The target was the proteic killer suppression protein from Methylobacterium, possibly one domain of it.

Target sequence: MAIQSFADDATEAVFRGRHPRGIPFAILKVARRKLRQIHAAASLNDLKVPPGNRLHPLTHDRAGQHAIWINDQFRICLRWTETGPAEVEIVDYH

Starting nanobody (VHH) binder, numbered sequentially along the chain: EVQLVESGGGVVQPGGSLRLSCAASGFTFSLYDMYWYRQAAGIERELIASISTEGYASYVDSVKGRFTISRDNSENTMYLQMNSLRAEDTGLYYCTADDIEFTPGDFGDQDYWGQGTLVTVSS

Backbone model:
Amino acid sequence: MAIQSFADDATEAVFRGRHPRGIPFAILKVARRKLRQIHAAASLNDLKVPPGNRLHPLTHDRAGQHAIWINDQFRICLRWTETGPAEVEIVDYH
Amino acid sequence: EVQLVESGGGVVQPGGSLRLSCAASGFTFSLYDMYWYRQAAGIERELIASISTEGYASYVDSVKGRFTISRDNSENTMYLQMNSLRAEDTGLYYCTADDIEFTPGDFGDQDYWGQGTLVTVSS
Repeated sequence: MAIQSFADDATEAVFRGRHPRGIPFAILKVARRKLRQIHAAASLNDLKVPPGNRLHPLTHDRAGQHAIWINDQFRICLRWTETGPAEVEIVDYH
Repeated sequence: EVQLVESGGGVVQPGGSLRLSCAASGFTFSLYDMYWYRQAAGIERELIASISTEGYASYVDSVKGRFTISRDNSENTMYLQMNSLRAEDTGLYYCTADDIEFTPGDFGDQDYWGQGTLVTVSS
């Protein structure tokens, strides 16, 4: 289901093929691939594959969201709505 | 059948220039972001340049200002112009595209790699 919204301009810029400030160049290819996976997924459960996504629910300030891994430091967070993924955001987890 | 063939590598002195080519076939080239990686001996592959389907180019800091990535969608070819070469640029250079055989529910890491072209910068 198509991405309905981005939580910030940087994440949208990465999805659109650009390299915004604050996003390391080294993760750019993987980040774009994961964003495309989110965009094409038919359901939240589709994001369990590949297992390296480590799809998991979030808590506290991000309750109702899920995350998938880019690497040890970066995640993509999202809210899965009835119309598709929303508030999609590349997040620094350090 | 997806194929990526790198060419244009060689031996060059520091400060010299080389132009690498990546000839692609077996997929609709214009629909994919393209990337250059390099690999020095004993080191993992390093992403050095990217170019989007719309032609937006990005570079790792160590090559910014010296390398220029470009693409010609009518020729299914990507290029890397390398100027002001340094010894640290020595390595095997690979082109790749993102996951070409993308299927919903199967998000495997199926990057398609060529065999690489060797660049040696030595005095």

None of these binders was made or assayed, so all structures and binding outcomes are predictions.

The first mutant replaced F with Y at position 102 and F with L at position 107, both in the binder's CDR3 loop. Its predicted binding improved greatly over the starting design. F102 had rested against target Q37 and A40, whereas Y102 lay along R33, R36 and Q37, polar neighbors that may suit a ring bearing a hydroxyl. F107 had covered target Q37, A41, D46, V49 and P50, but L107 made no lasting contact. Elsewhere, binder Y35 gained a hydrogen bond to target R32, and binder S50 and Y56 reached target F25 and G17, respectively. The salt bridges from binder D98 to target R36 and from binder D111 to target R33 were lost. Neither replacement could be credited alone, and both entered the template, the best design so far and the basis for the next mutant.

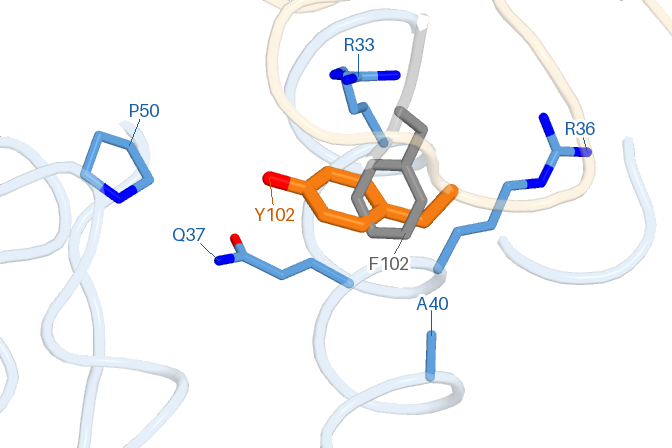
F to Y at position 102 near target R33, R36, Q37 and A40, with the earlier binder laid onto the new pose (old side chain gray, new orange, target blue). Only one of the repeated predictions is pictured each time, with dashes for its possible hydrogen bonds; only those that persist from model to model count as bonds in the text.

Y to W at position 56, in CDR2, together with Y to F at position 102 appeared detrimental to predicted binding. W56 still touched target R18 but lacked the tyrosine's hydrogen bond to it and its contact with G17. F102 left target R33 and R36 and sat against Q37 and A40. Each replacement removed a hydroxyl beside an arginine, so either could have contributed. The template was kept.

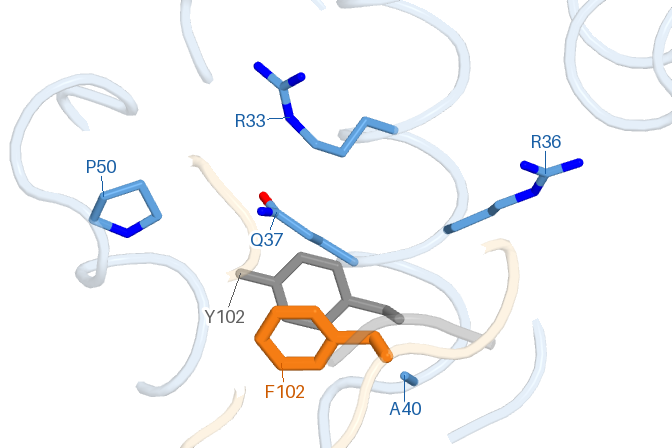
Y to F at position 102, with target R33, R36, Q37 and A40.

Bearing I to V at position 100 and D to E at position 111, both in CDR3, the binder was predicted to bind less strongly than the template. V100 preserved the contact with target R36, and E111 the salt bridge with target K29, but binder D109 lost its salt bridge with target R33. Even these conservative changes may have shifted the loop, and the pair was dropped.

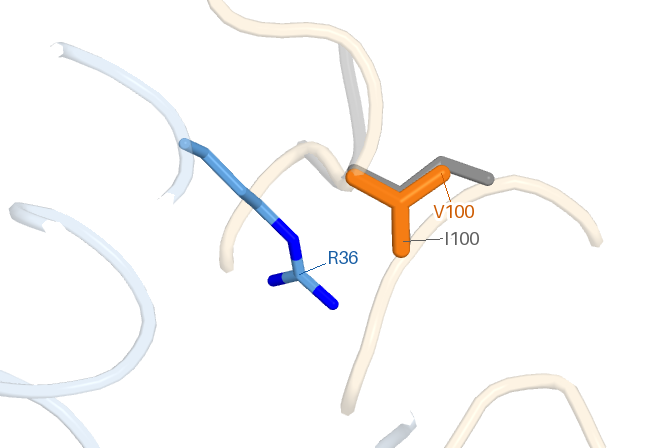
I to V at position 100, beside target R36.

Carrying D to W at position 98 and T to W at position 103, the binder was severely impaired in modelled binding relative to the template. Both CDR3 residues had held target R33, D98 through a salt bridge and T103 through a backbone hydrogen bond. The mutant could not be placed reliably on the target and was discarded. Loss of the charge pair and crowding by the large rings were both plausible causes.

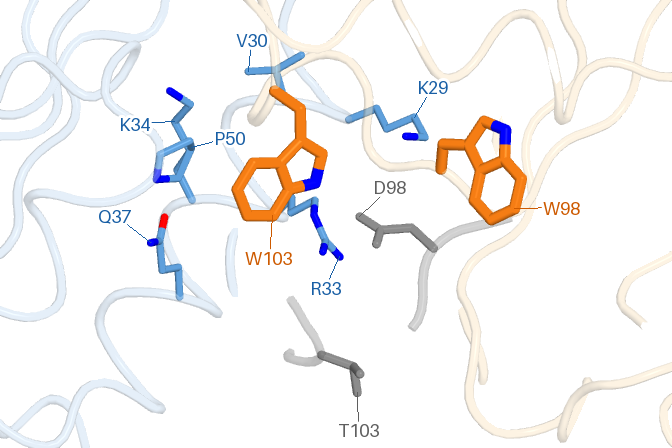
D to W at position 98 and T to W at position 103, laid onto the template's pose near target K29, R33 and Q37.

For D to K at position 33, in CDR1, with S to Q at position 52, in CDR2, the computed result was a large loss of binding, and the template stood. Binder D33 had formed salt bridges with target R32 and R36, while the small S52 fitted against target G17. No dependable model of the complex emerged. A lysine would probably be repelled by those arginines, and a glutamine might not fit beside G17.

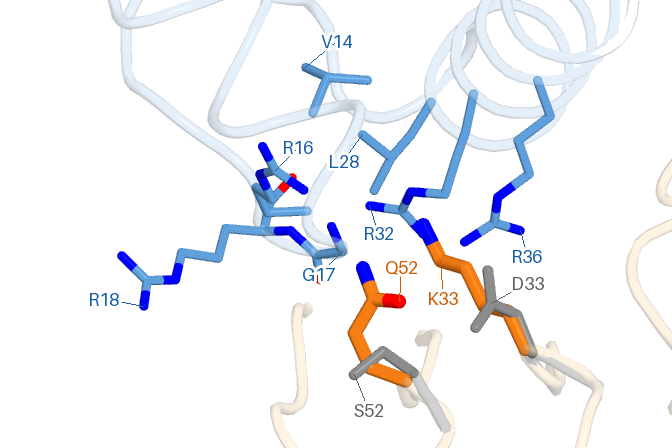
D to K at position 33 and S to Q at position 52, laid onto the template's pose near target G17, R32 and R36.

For D to N at position 106 with D to P at position 109, the verdict on predicted binding was strongly unfavorable. Both CDR3 aspartates had paired with the positive charge of target R33, and neither neutral successor stayed in contact with the target. The effect reached beyond the loop, as binder Y35 lost its hydrogen bond to target R32, and binder Y37 and S50 came away from target K29 and F25. Charge pairing at R33 may have helped seat the whole binder, though proline could also have distorted CDR3. Neither replacement was retained.

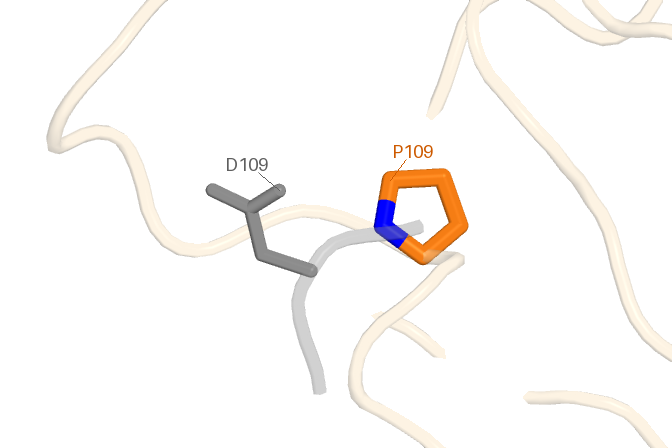
D to P at position 109, with the template laid onto the mutant's pose.

After D to E at position 98 and D to N at position 111, predicted binding deteriorated sharply. In the template, these aspartates formed salt bridges with target R33 and K29, respectively, while the mutant's position on the target was uncertain. Glutamate kept the charge but added length, and asparagine kept the size but removed the charge, suggesting that reach at 98, charge at 111 or both mattered. The aspartates stayed.

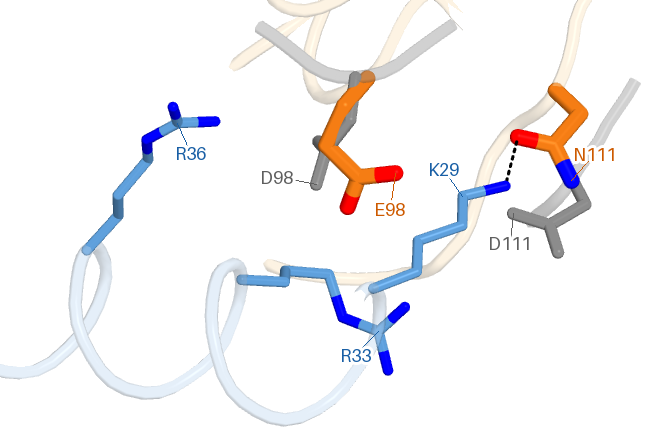
D to E at position 98 and D to N at position 111, with target K29, R33 and R36.

I to V at position 100 combined with Y to F at position 102 appeared harmful to modelled binding and was not adopted. V100 again maintained the contact with target R36. F102 kept target R36 and Q37 but exchanged R33 for A40, and binder S58 lost touch with target H19. As in the earlier return to phenylalanine, the ring left R33, which pointed to a role for the tyrosine hydroxyl without isolating it.

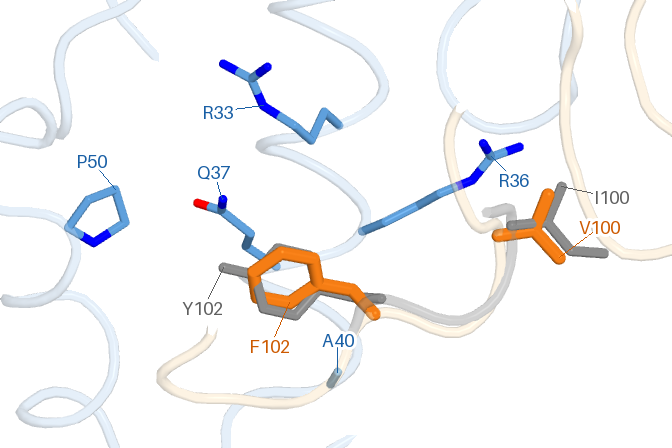
Y to F at position 102 and I to V at position 100, with target R33, R36, Q37 and A40.

With S to M at position 58, in CDR2, and G to W at position 105, in CDR3, the binder was expected to bind far less strongly. S58 had nestled against target H19 and F25, whereas G105 had no persistent partner. The mutant yielded no trustworthy binding arrangement and was set aside. Methionine may have been too large for the site, or the loop may have needed the flexibility of glycine.

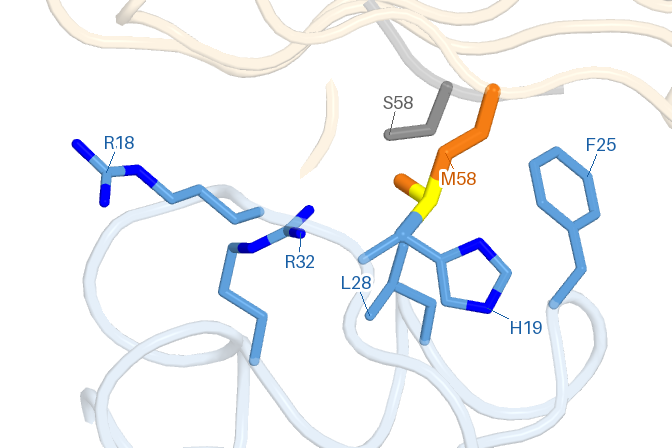
S to M at position 58, with target R18, H19 and F25.

Carrying I to L at position 100 and Y to V at position 102, the binder fell far below the template in predicted binding. L100 gave up the contact with target R36, and V102 only grazed target A40, where tyrosine had spanned R33, R36 and Q37. Binder S50 also parted from target F25. A small valine probably could not replace the broad face that a ring offers to arginine side chains, although the altered branching at 100 may have shared the blame. The template was unchanged.

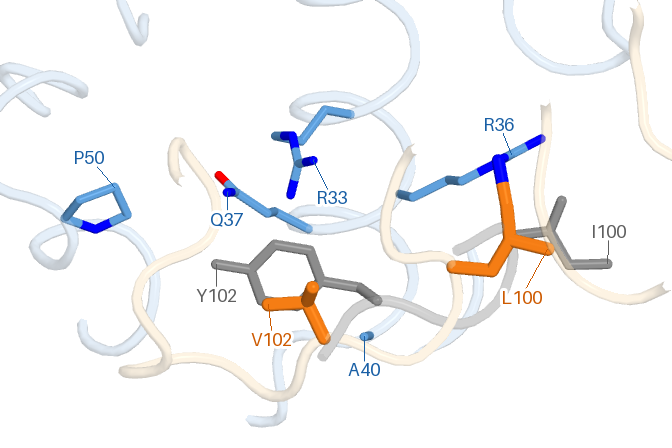
Y to V at position 102 and I to L at position 100, with target R33, R36, Q37 and A40.

For S to T at position 50, in CDR2, with D to W at position 98, the result was a large predicted loss relative to the template. S50 had touched target F25 and hydrogen-bonded to target R32, and D98 had paired with target R33. The mutant's contacts could not be established, and it was dropped. Both mutants containing W98 had now fared badly, consistent with a need for aspartate there, though the extra methyl at 50 could also have interfered.

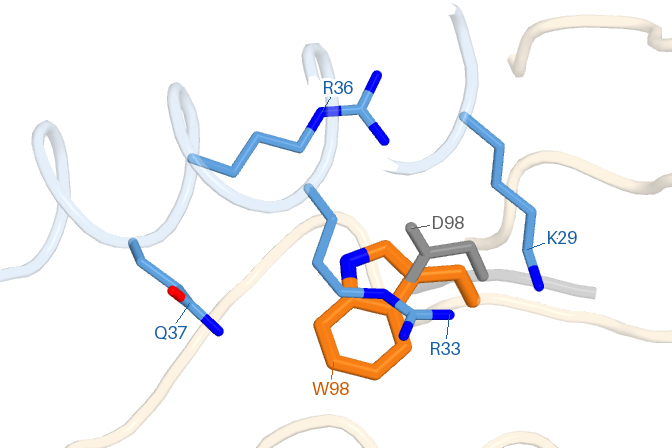
D to W at position 98, with target K29, R33, R36 and Q37.

The computed binding verdict on Y to L at position 102 with D to W at position 111 was highly unfavorable. The replacements removed the ring lying along target R33, R36 and Q37 and the acid paired with target K29. No convincing complex was obtained, but hydrophobic side chains seemed poor substitutes against this charged helical surface. Neither was carried forward.

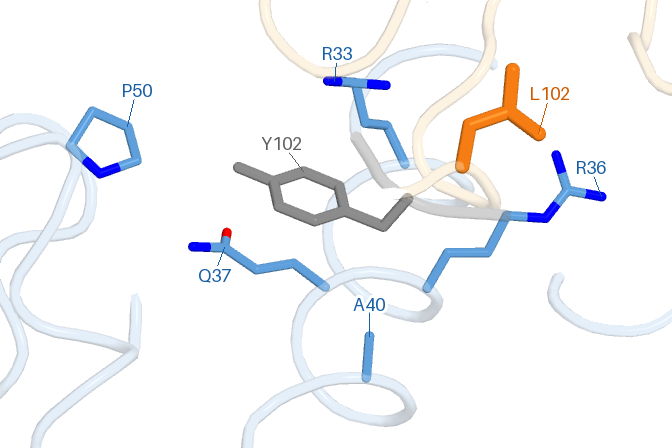
Y to L at position 102, laid onto the template's pose near target R33, R36 and Q37.

After D to R at position 99 and I to V at position 100, both in CDR3, predicted binding improved. The local contacts did not explain this, since R99, like D99, only brushed target R36, and V100 leaned on R36 as isoleucine had. Further along the loop, binder P104 gained contact with target A42, while binder L107 met target A40 and formed a backbone hydrogen bond to Q37. Binder Y102 lost its contact with target R33, which was evidently dispensable here. Because V100 had also occurred in two poorer mutants, R99 or the combination may have repositioned the loop. This mutant became the template.

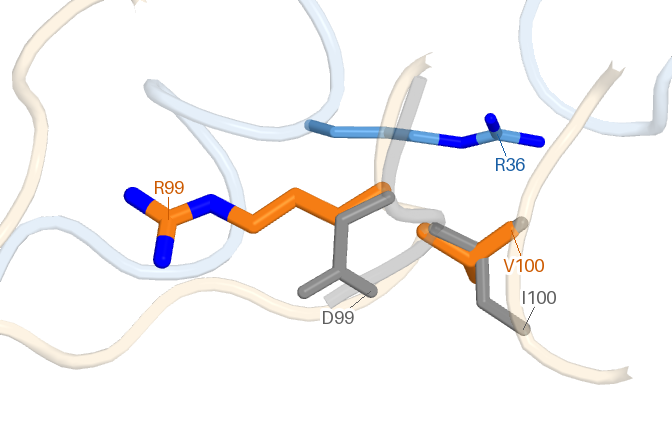
I to V at position 100 and D to R at position 99, beside target R36.

Y to P at position 102 with D to P at position 109 appeared highly detrimental to predicted binding compared with the new template. P102 kept target R36 but lost Q37. D109 had made a salt bridge with target R33 and a hydrogen bond to Q37, and P109 held neither. The recently gained contacts of binder P104 and L107 also disappeared, suggesting that the prolines had reshaped CDR3 as well as removing polar groups. The mutant was rejected.

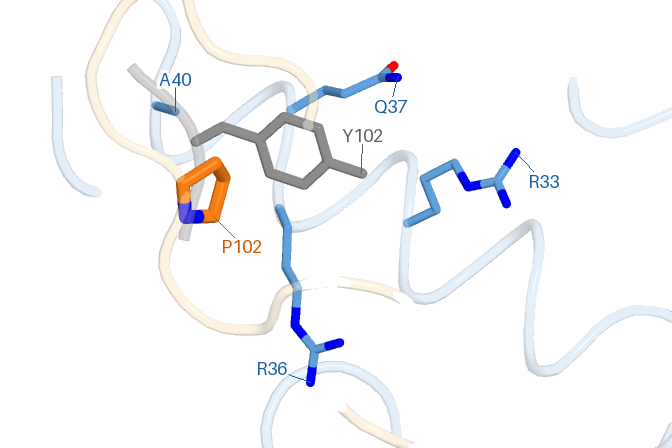
Y to P at position 102, with target R33, R36, Q37 and A40.

Bearing Y to E at position 56 and D to Y at position 111, the binder was predicted to bind much more weakly. Y56 had lain over target G17 and R18 and hydrogen-bonded to the latter, while D111 bridged target K29 and R33 in this template. The mutant had no well-defined placement and was not kept. Any attraction between E56 and target R18 apparently failed to make up for losing the ring at 56, the charge at 111 or both.

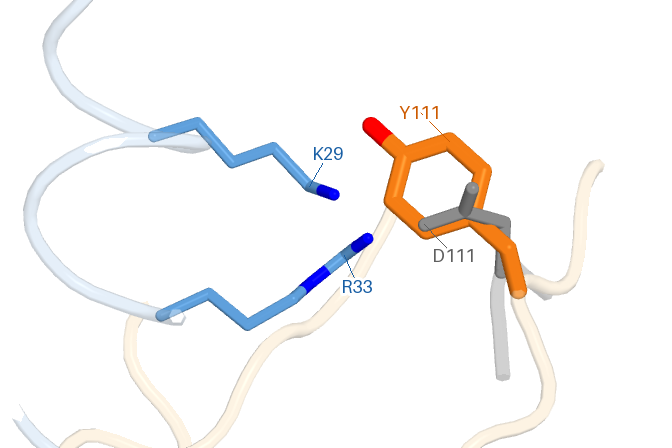
D to Y at position 111, laid onto the template's pose near target K29 and R33.

Carrying Y to L at position 35, in CDR1, and Y to R at position 59, in CDR2, the binder was greatly impaired in computed binding. Y35 had rested on target K29 and hydrogen-bonded to R32, whereas Y59 only skimmed target F25. The complex was too uncertain to interpret. Leucine's inability to make that hydrogen bond offered one explanation, and added positive charge near a basic surface another. Both tyrosines were retained.

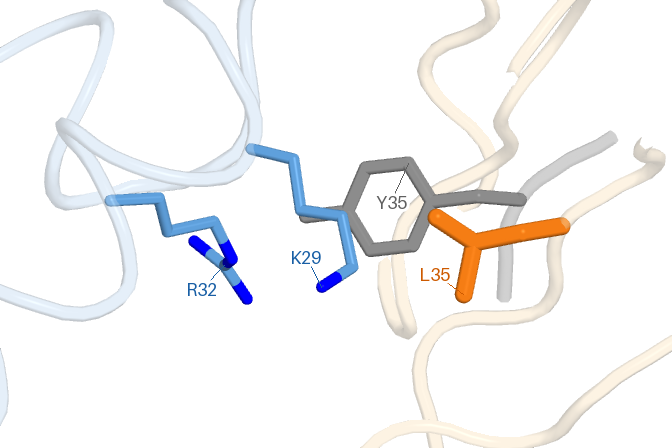
Y to L at position 35, with target K29 and R32.

For Y to Q at position 56 with V to T at position 100, the predicted result was a large loss of binding, leaving the template in place. Y56 had covered target G17 and R18, and V100 had touched target R36, but no credible bound structure was found for the mutant. Glutamine can form hydrogen bonds yet lacks a flat ring, and threonine put a hydroxyl in place of a nonpolar methyl, so either could have weakened the fit.

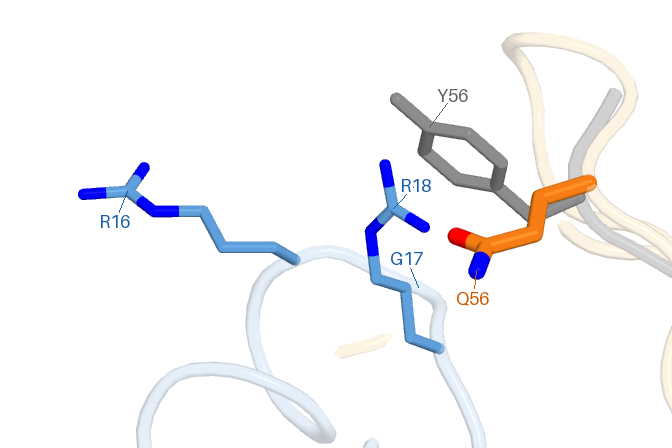
Y to Q at position 56, laid onto the template's pose near target R16, G17 and R18.

The best design overall carried D to R at position 99, I to V at position 100, F to Y at position 102 and F to L at position 107. Its predicted binding was far better than that of the starting design, and its interface was modelled with confidence.

Final sequence: EVQLVESGGGVVQPGGSLRLSCAASGFTFSLYDMYWYRQAAGIERELIASISTEGYASYVDSVKGRFTISRDNSENTMYLQMNSLRAEDTGLYYCTADRVEYTPGDLGDQDYWGQGTLVTVSS

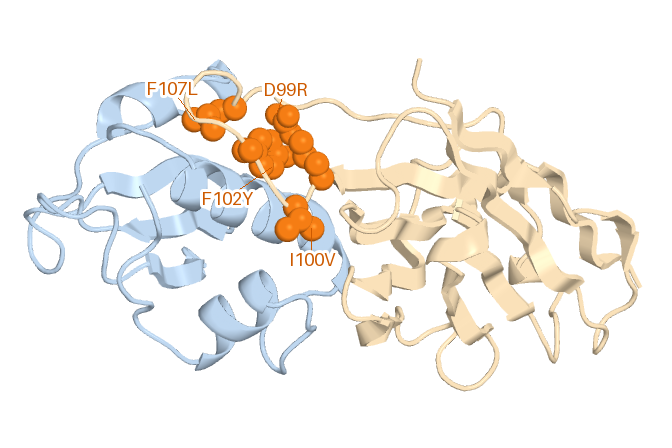
The final complex, with the target pale blue, the binder pale orange and side chains that differ from the start as orange spheres.

The predictions favored a binder that met the target's basic K29, R32, R33 and R36 with aspartates at positions 33, 98, 109 and 111. They also favored tyrosine, with both its ring and its hydroxyl, at binder position 35 against target K29 and R32, at 56 against G17 and R18, and at 102 against R36 and Q37. Small serines at binder positions 50, 52 and 58 fitted around target G17, H19 and F25, while framework Y37 supported target K29, and framework L47 and V60 covered F25. A branched nonpolar residue, valine in the best design, suited position 100 beside target R36, and binder P104 and L107 extended the interface toward target A40 to A42.

Because replacements always came in pairs, these preferences for single positions remained inferences. The predictions disfavored mutants that neutralized, reversed or lengthened the salt-bridging aspartates, replaced the interface tyrosines, enlarged the serines, or introduced tryptophan or proline at the CDR3 positions tried. Added positive charge was accommodated at position 99, where the original aspartate had formed no salt bridge with the target.